# Substitutions in a minibinder against SFH5

Target, the phosphatidylinositol transfer protein SFH5 from Agaricomycetes incertae sedis: MSATTPTMPTTAIPGVSTAVEPQSSSPLTDKFTETERARVHILISALPLIFEEAFKDLEDESLKTTPADFWGVPIDPLQSADLDPRVSVILVKFLRARNLDVDAAQTMFIKTLRWRHDFKTSDTVTEPFPDEVFGKTLFVFGKDKGGRPVSYNVYGRKDNSAAIFSDLDRFLRWRVGRMEEALRELDFLTVDSITQVFDYDGLTMASRDTNAKKAATTATKLFQDYYPETLAKKFFINVPAYMAWIFWAAKPFISAATFAKFQMVGKGPEVVGKAMLTHIDRAELPKQYGGDAEGY

Starting design, a 75-residue minibinder: MKNNEYKDLFRLMNKILDYIEGYIKADEKERKELIKEIREWFKENGKSEKDFEKFKKNFYKAVEEVEKEKKEEEQ

Folding the sequences together gives this model.
Amino acid sequence: MSATTPTMPTTAIPGVSTAVEPQSSSPLTDKFTETERARVHILISALPLIFEEAFKDLEDESLKTTPADFWGVPIDPLQSADLDPRVSVILVKFLRARNLDVDAAQTMFIKTLRWRHDFKTSDTVTEPFPDEVFGKTLFVFGKDKGGRPVSYNVYGRKDNSAAIFSDLDRFLRWRVGRMEEALRELDFLTVDSITQVFDYDGLTMASRDTNAKKAATTATKLFQDYYPETLAKKFFINVPAYMAWIFWAAKPFISAATFAKFQMVGKGPEVVGKAMLTHIDRAELPKQYGGDAEGY
Amino acid sequence: MKNNEYKDLFRLMNKILDYIEGYIKADEKERKELIKEIREWFKENGKSEKDFEKFKKNFYKAVEEVEKEKKEEEQ
């Protein structure tokens, strides 16, 4: 009875559930549902056809096979996007915006790829804009409690805020540049969305002229069409009471999940600070909003 | 979620703001027609006459608040 080698146990490695998939994982992709994970894989597999369709009518055939810059993440149609979990995080946003309908999400993503190329969205980040018009009207500062960049819109600080909206094309290029700048602060591994703050201080019904209304409407449609699921929370602060009522009057017409992304906060530093500190640590919040941070 | 839900909130809030602005600028006849238009809008969206009357009460409060805001701005 010599020592017989014990039968080796089956070599399956317990506890490595997502590690058997071809794609890398991250804290964000670990939160995908089984359906989301499966349908993201379908979109990844379709990337060559997606790029073919997005760029089919353009003279530069290389666009169909060249990695696209998407919020600072390269999306490569020819190499497995499974090696970059950030691509999966971007693609799932289009699925979520379309109730996980793969065909609808694919159509939305194709249109977004084409629009990004036609608009030259990557150029908007560093494009110069008149400082006397746009200077100090939007800034990205600090992080919220979830680690999300915070974007502050402070149009009312300008003596002539109407100049911001007087040229629609210029405004749109500037505003897209500010969105692209904020999104490029995301890692798409642990944090994939931003918090927005719109400060009504200095704005009134009279500020809501024809140009401002058209600018706001056009920008809302643009960001809704091409920037799905990038907003975690939006604060409207220093709002007059009628704005708060209008927001609550809208509640029955939208989902609770969408409504919860927004918060209307009344006028005054104490009321604003109380609301903001529930979402942003004191060290991260500018002093003008009730925090301790050096403000803009 | 349909991508449109965000747009629907924005459109709805701006529609109400447009009604307030229009009411302030309107004469008495135009104001009556605007209130009738809002009533029809409530009907088209399946809202009761009670829902409309509650909205109308708050709508008048909002008009008053905007008029006060304008007066303070002129000073």

The target site combines a hydrophobic surface, including Met205, Tyr242, Trp245, Ile246, Phe253 and Phe262, with the basic residues Arg208, Lys213 and Lys234. The binder meets it with three helices and their adjoining loops. Below, residues numbered up to 75 are the binder's, and higher numbers are the target's.

All structures and outcomes here are computed predictions, plausible but never measured. Each candidate is made from, and compared with, the best design so far.

## Candidate 1

Which bin fits E5S with K47W: stronger binder, weaker binder, or no change?

Prediction: Essentially no change. Ser5 trades glutamate's hydrogen bonds to Ser255 and Thr258 for one to Gln224. Trp47 keeps lysine's contact with Phe253 and adds Pro252. These loop changes bring no net gain, so the starting design stays.

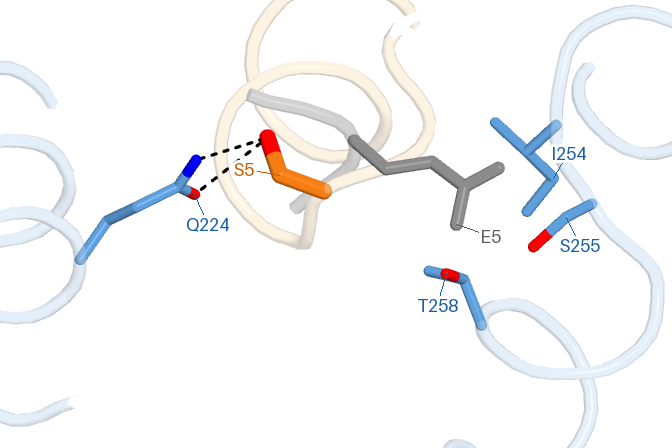
E5S near Gln224, Ser255 and Thr258, with the old side chain gray, the new one orange and target residues blue. Each close-up shows one of several predicted models, with close polar atoms joined by dashes; only those that persist from model to model count as bonds in the text.

## Candidate 2

Should E5M with I20P be a priority when choosing binders to make?

Prediction: No; modelled binding falls sharply. The binder adopts a different pose, with Met5 making no stable contact and position 20 moving from Met205 and Ile246 to Tyr200 and Leu203. Proline lacks a backbone hydrogen-bond donor and may distort helix 1.

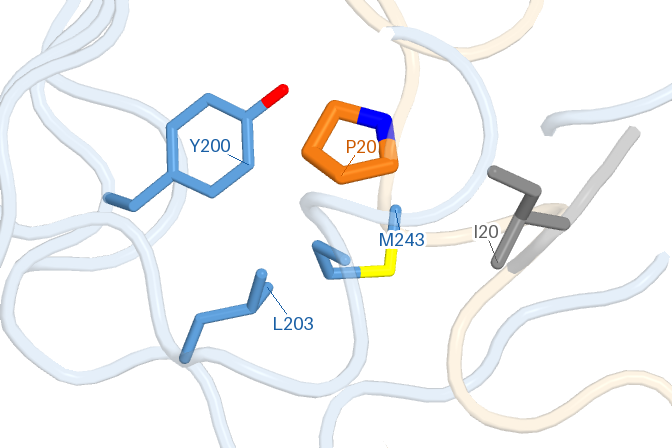
I20P near Tyr200, Leu203 and Met243, with the old binder overlaid on the new pose.

## Candidate 3

Is the combined effect of N14Q, K47V and F59G enhancing, neutral, or detrimental?

Prediction: Detrimental to computed affinity. Gln14 preserves the hydrogen bonds to Arg208 and Val47 still meets Phe253, but Glu5 loses its hydrogen bonds. Phe59 has no stable target contact to lose, so glycine may instead act by destabilizing helix 3.

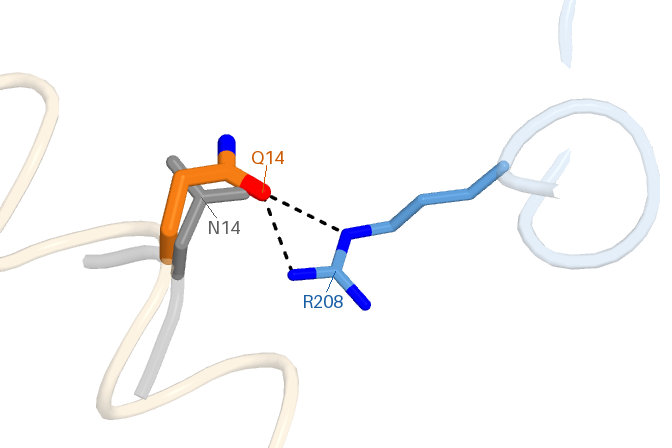
N14Q beside the target's Arg208.

## Candidate 4

Do N3K and E73A give a stronger binder, a weaker one, or no change?

Prediction: No appreciable change. Position 3 gives up its hydrogen bonds to Gln224, and position 73 its bond to Thr204, while Phe59 gains contact with Trp245. These polar contacts near the binder's ends appear dispensable.

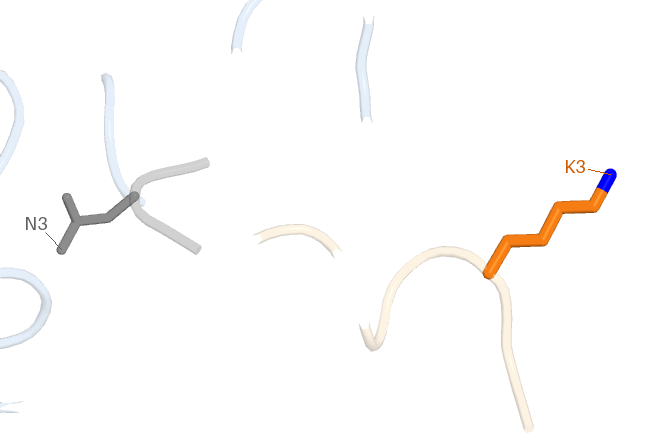
N3K, with the old binder overlaid on the new pose and no target residue close enough to draw.

## Candidate 5

Does the combination of K2L, I20Y and E73R deserve priority?

Prediction: No; expected binding drops steeply. Leu2 reaches Thr258 and Lys261, Tyr20 exchanges Ile246 for Tyr242, and Arg73 leaves Thr204. Leu17 and Val66 both lose Met205. Since candidate 4 tolerates losing the contact at 73, crowding by the bulky tyrosine is a likelier cause.

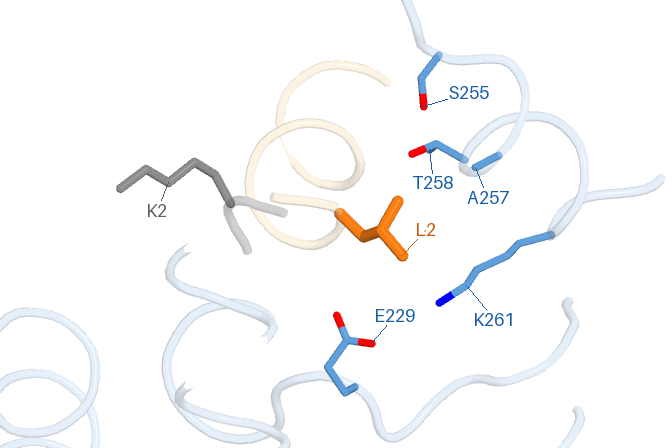
K2L near Thr258 and Lys261, with the old binder overlaid on the new pose.

## Candidate 6

How does K2Y with N14D classify: enhancing, neutral, or detrimental?

Prediction: Neutral. Whereas Lys2 only grazes the target, Tyr2 lies against Met179, Phe223, Tyr227 and Leu231 and hydrogen-bonds to Gln196. Asp14 turns a hydrogen bond with Arg208 into a salt bridge. Lost contacts with Gln224, or the cost of ordering a loose terminus, may offset these gains.

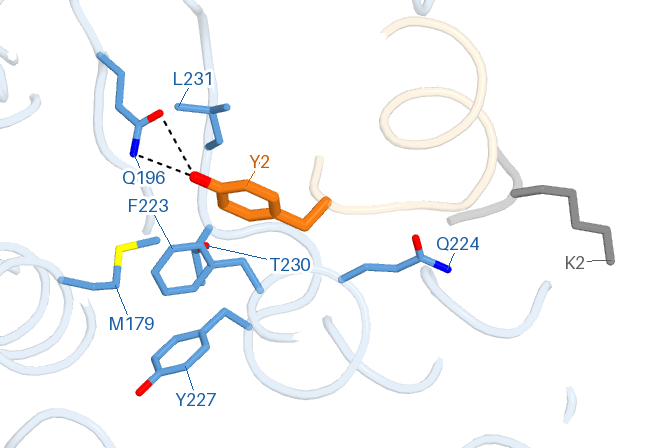
K2Y among Met179, Gln196, Phe223, Tyr227 and Leu231, with the old binder overlaid on the new pose.

## Candidate 7

Where does L12V with L17M belong: stronger binder, weaker binder, or no change?

Prediction: A stronger binder in the model. In helix 1, Val12 retains leucine's contacts with Ala250 and Phe253. Met17 keeps Met205, Arg208, Met243 and Ile246 but drops Tyr242, while Tyr6 gains Thr258 and Lys261. Flexible methionine may fit this surface more easily, though neither substitution is tested alone. Both carry forward in the new best design so far.

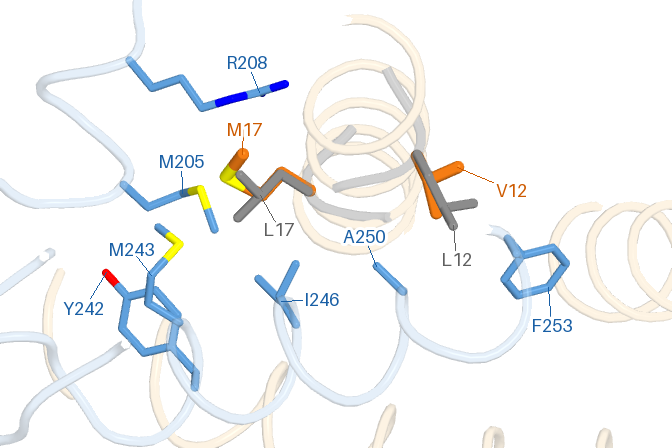
L17M and L12V with Met205, Arg208, Met243, Ile246, Ala250 and Phe253.

## Candidate 8

Is there reason to prioritize N4R, F10E and W41F together?

Prediction: No particular reason; modelled binding is about unchanged. Glu10 loses phenylalanine's contacts with Thr220 and Phe262, keeps Phe236 and forms a salt bridge with Lys234. Phe41 meets Phe253 as tryptophan does, and Arg4 finds no lasting partner. Glu5 and Tyr6 lose hydrogen bonds, so gains and losses may cancel.

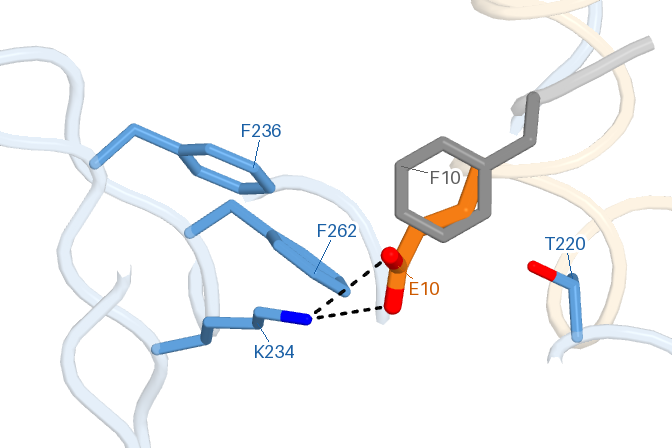
F10E with Thr220, Lys234, Phe236 and Phe262.

## Candidate 9

Are L9V, I16Y and F59W jointly enhancing, neutral, or detrimental?

Prediction: Strongly detrimental to computed affinity. Val9 keeps leucine's partners, Phe247, Ile254 and Phe262. Tyr16 shifts from Trp245 and Ala249 toward Ala250 and Phe253, and Trp59 also leaves Trp245. The larger rings may not fit around this target tryptophan.

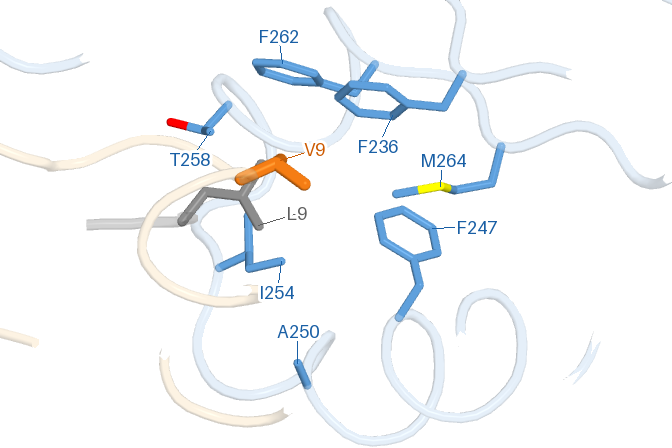
L9V among Phe247, Ile254 and Phe262.

## Candidate 10

Which bin takes E5F, F55H and E69D: stronger, weaker, or unchanged?

Prediction: Weaker expected binding. Phe5 swaps hydrogen bonds for packing against Leu231, Lys261 and Phe262. In helix 3, His55 loses Trp245, and Asp69 lacks glutamate's hydrogen bonds to Tyr242 and the Met205 backbone. A more polar ring and a shorter acid may loosen this helix's hold.

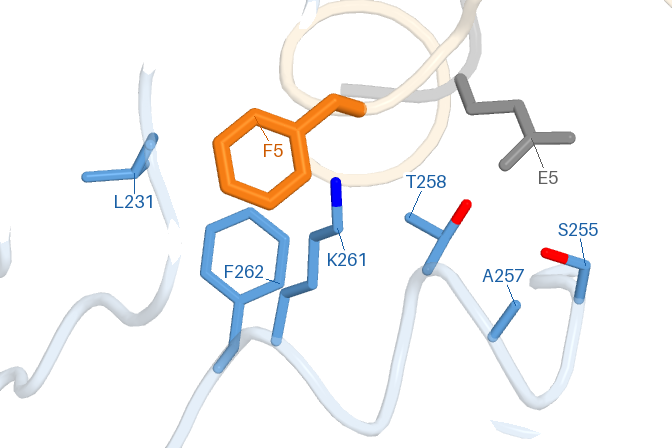
E5F near Leu231, Lys261 and Phe262.

## Candidate 11

Should a binder with K2I, N58V and E69Q move up the queue?

Prediction: Not especially; computed binding stays about level. Ile2 makes no stable contact, while Val58 keeps Trp245 and adds Trp248 and Ala249. Gln69 loses glutamate's hydrogen bonds but rests against Met205 and Tyr242. Those bonds seem either minor or replaceable by packing.

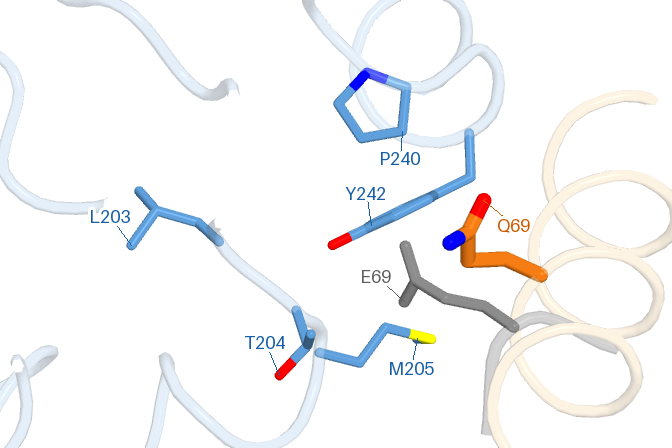
E69Q with Thr204, Met205 and Tyr242.

## Candidate 12

What class of effect do L9H, I20L and F59N have: enhancing, neutral, or detrimental?

Prediction: Detrimental to modelled affinity. His9 loses Phe247, and Asn59 only brushes Trp245. Leu20 extends beyond Ile246 to Met205, Tyr242 and Trp245 without rescuing the design. Polar side chains at 9 and 59 probably suit their hydrophobic surroundings poorly.

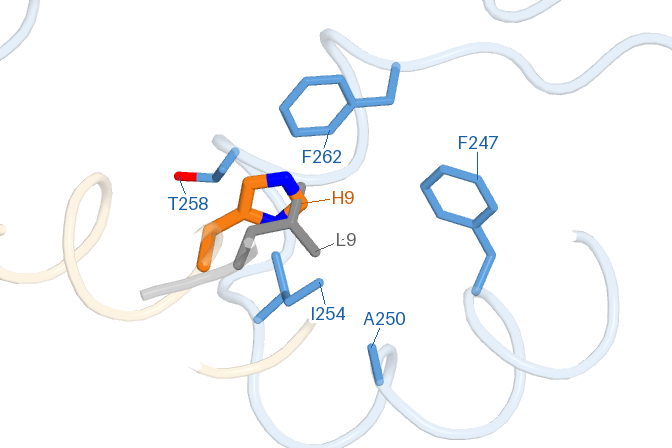
L9H with Phe247, Ile254 and Phe262.

## Candidate 13

Do F10E, R11T and D51E make the binder stronger, weaker, or no different?

Prediction: Stronger in the model. Glu10 again trades some hydrophobic contact for a salt bridge with Lys234. Thr11 only skims Thr220 and Gln224, and position 51 stays off the interface. Tyr6 gains packing and a backbone hydrogen bond with Phe253. The salt bridge plausibly helps, but candidate 8 shows that the accompanying substitutions matter. All three carry forward in the best design so far.

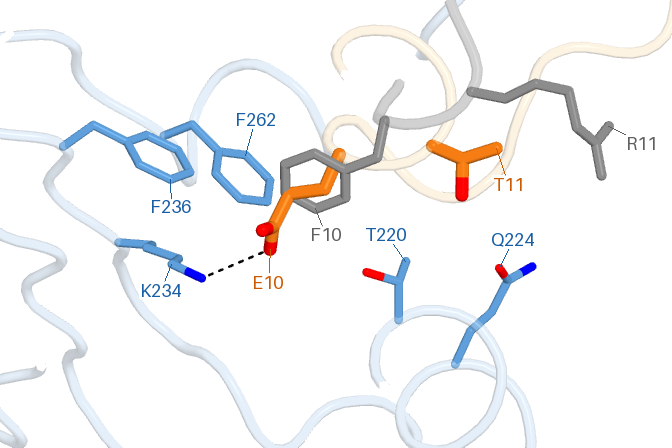
F10E and R11T with Thr220, Gln224, Lys234 and Phe236.

## Candidate 14

Are K7R, L9G and W41M worth prioritizing?

Prediction: No; expected binding falls a long way. Gly9 has no side chain to replace leucine against Phe247, Phe259 and Phe262, and may also fray helix 1. Arg7 loses lysine's hydrogen bond to the Ala97 backbone, while Met41 retains Phe253. The lost leucine is the likeliest cause, though it is not isolated.

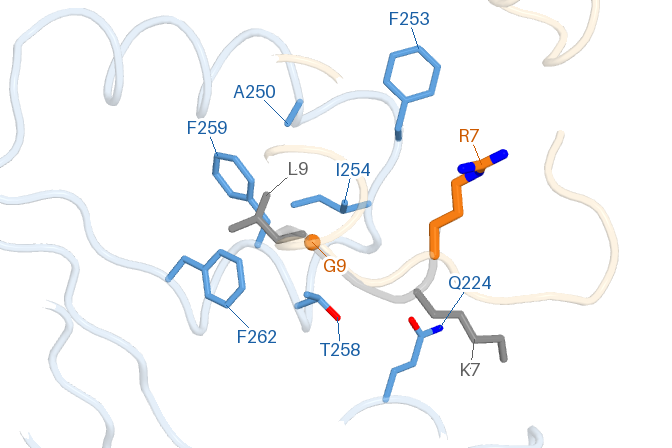
L9G and K7R near Ile254, Thr258, Phe259 and Phe262.

## Candidate 15

Is I35M with W41F enhancing, neutral, or detrimental?

Prediction: Detrimental to computed affinity. Direct contacts do not explain this: in helix 2, position 35 remains off the target and position 41 still touches Phe253. Elsewhere, Tyr6 loses its backbone bond to Phe253 and Ile16 loses Trp245, perhaps because the binder repacks. A cost from W41F could also mask a gain in candidate 8.

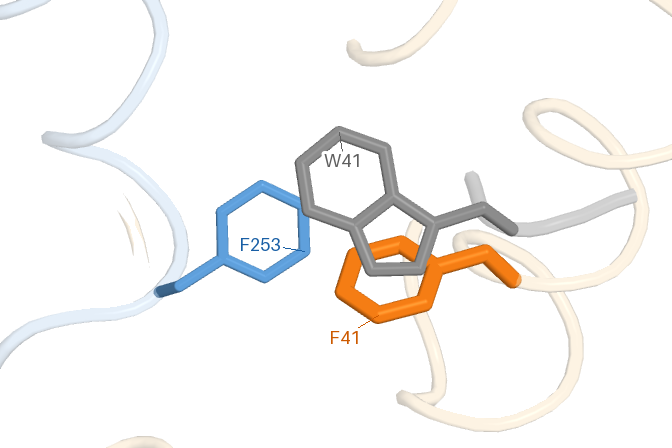
W41F beside the target's Phe253.

## Candidate 16

How do E10D, M17T and F59Y sort: stronger binder, weaker binder, or no change?

Prediction: A weaker binder is expected. Asp10 keeps the Lys234 salt bridge but exchanges Phe236 for Thr220. Thr17 loses Met243, and Tyr59 leaves Trp245. Preserving the charge pair apparently cannot make up for reduced hydrophobic packing.

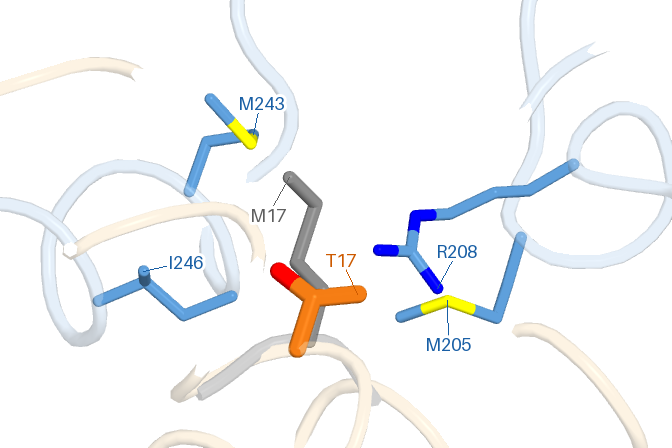
M17T with Met205, Arg208, Met243 and Ile246.

## What the target wants

The best design overall is candidate 13, which carries F10E, R11T, L12V, L17M and D51E. It is predicted to bind far better than the start, with a confidently modelled interface.

Final sequence: MKNNEYKDLETVMNKIMDYIEGYIKADEKERKELIKEIREWFKENGKSEKEFEKFKKNFYKAVEEVEKEKKEEEQ

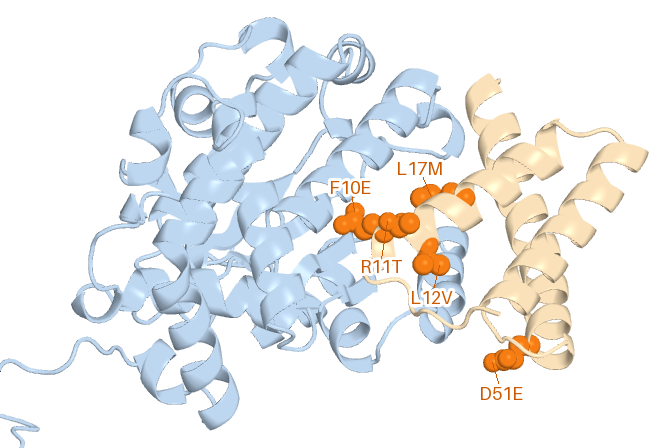
The final complex, with the target pale blue, the binder pale orange and side chains that differ from the start as orange spheres.

The predictions favor an aliphatic face on helix 1: Leu9 among the target's phenylalanines, Val12 against Ala250 and Phe253, Met13, Ile16 and Ile20 around Ile246, and Met17 against Met205 and Met243. Acids border this face, with Glu10 pairing with Lys234, Asp18 with Arg208, and Glu21 with Arg208 and Lys213.

They also favor aromatic support from the other helices, with Trp41 on Phe253 and both Phe55 and Phe59 on Trp245. Beside Tyr242, position 69 appears to accept glutamate or glutamine. Extra contacts at the binder's N-terminus show no clear benefit.

Because substitutions come in groups, individual blame remains an inference. Still, every candidate that replaces Leu9, Ile20 or Phe59 fares worse. The predictions favor keeping those residues and avoiding proline or glycine at these helical sites, bulky rings at 16 and 20, and polar side chains at 9, 17, 55 and 59.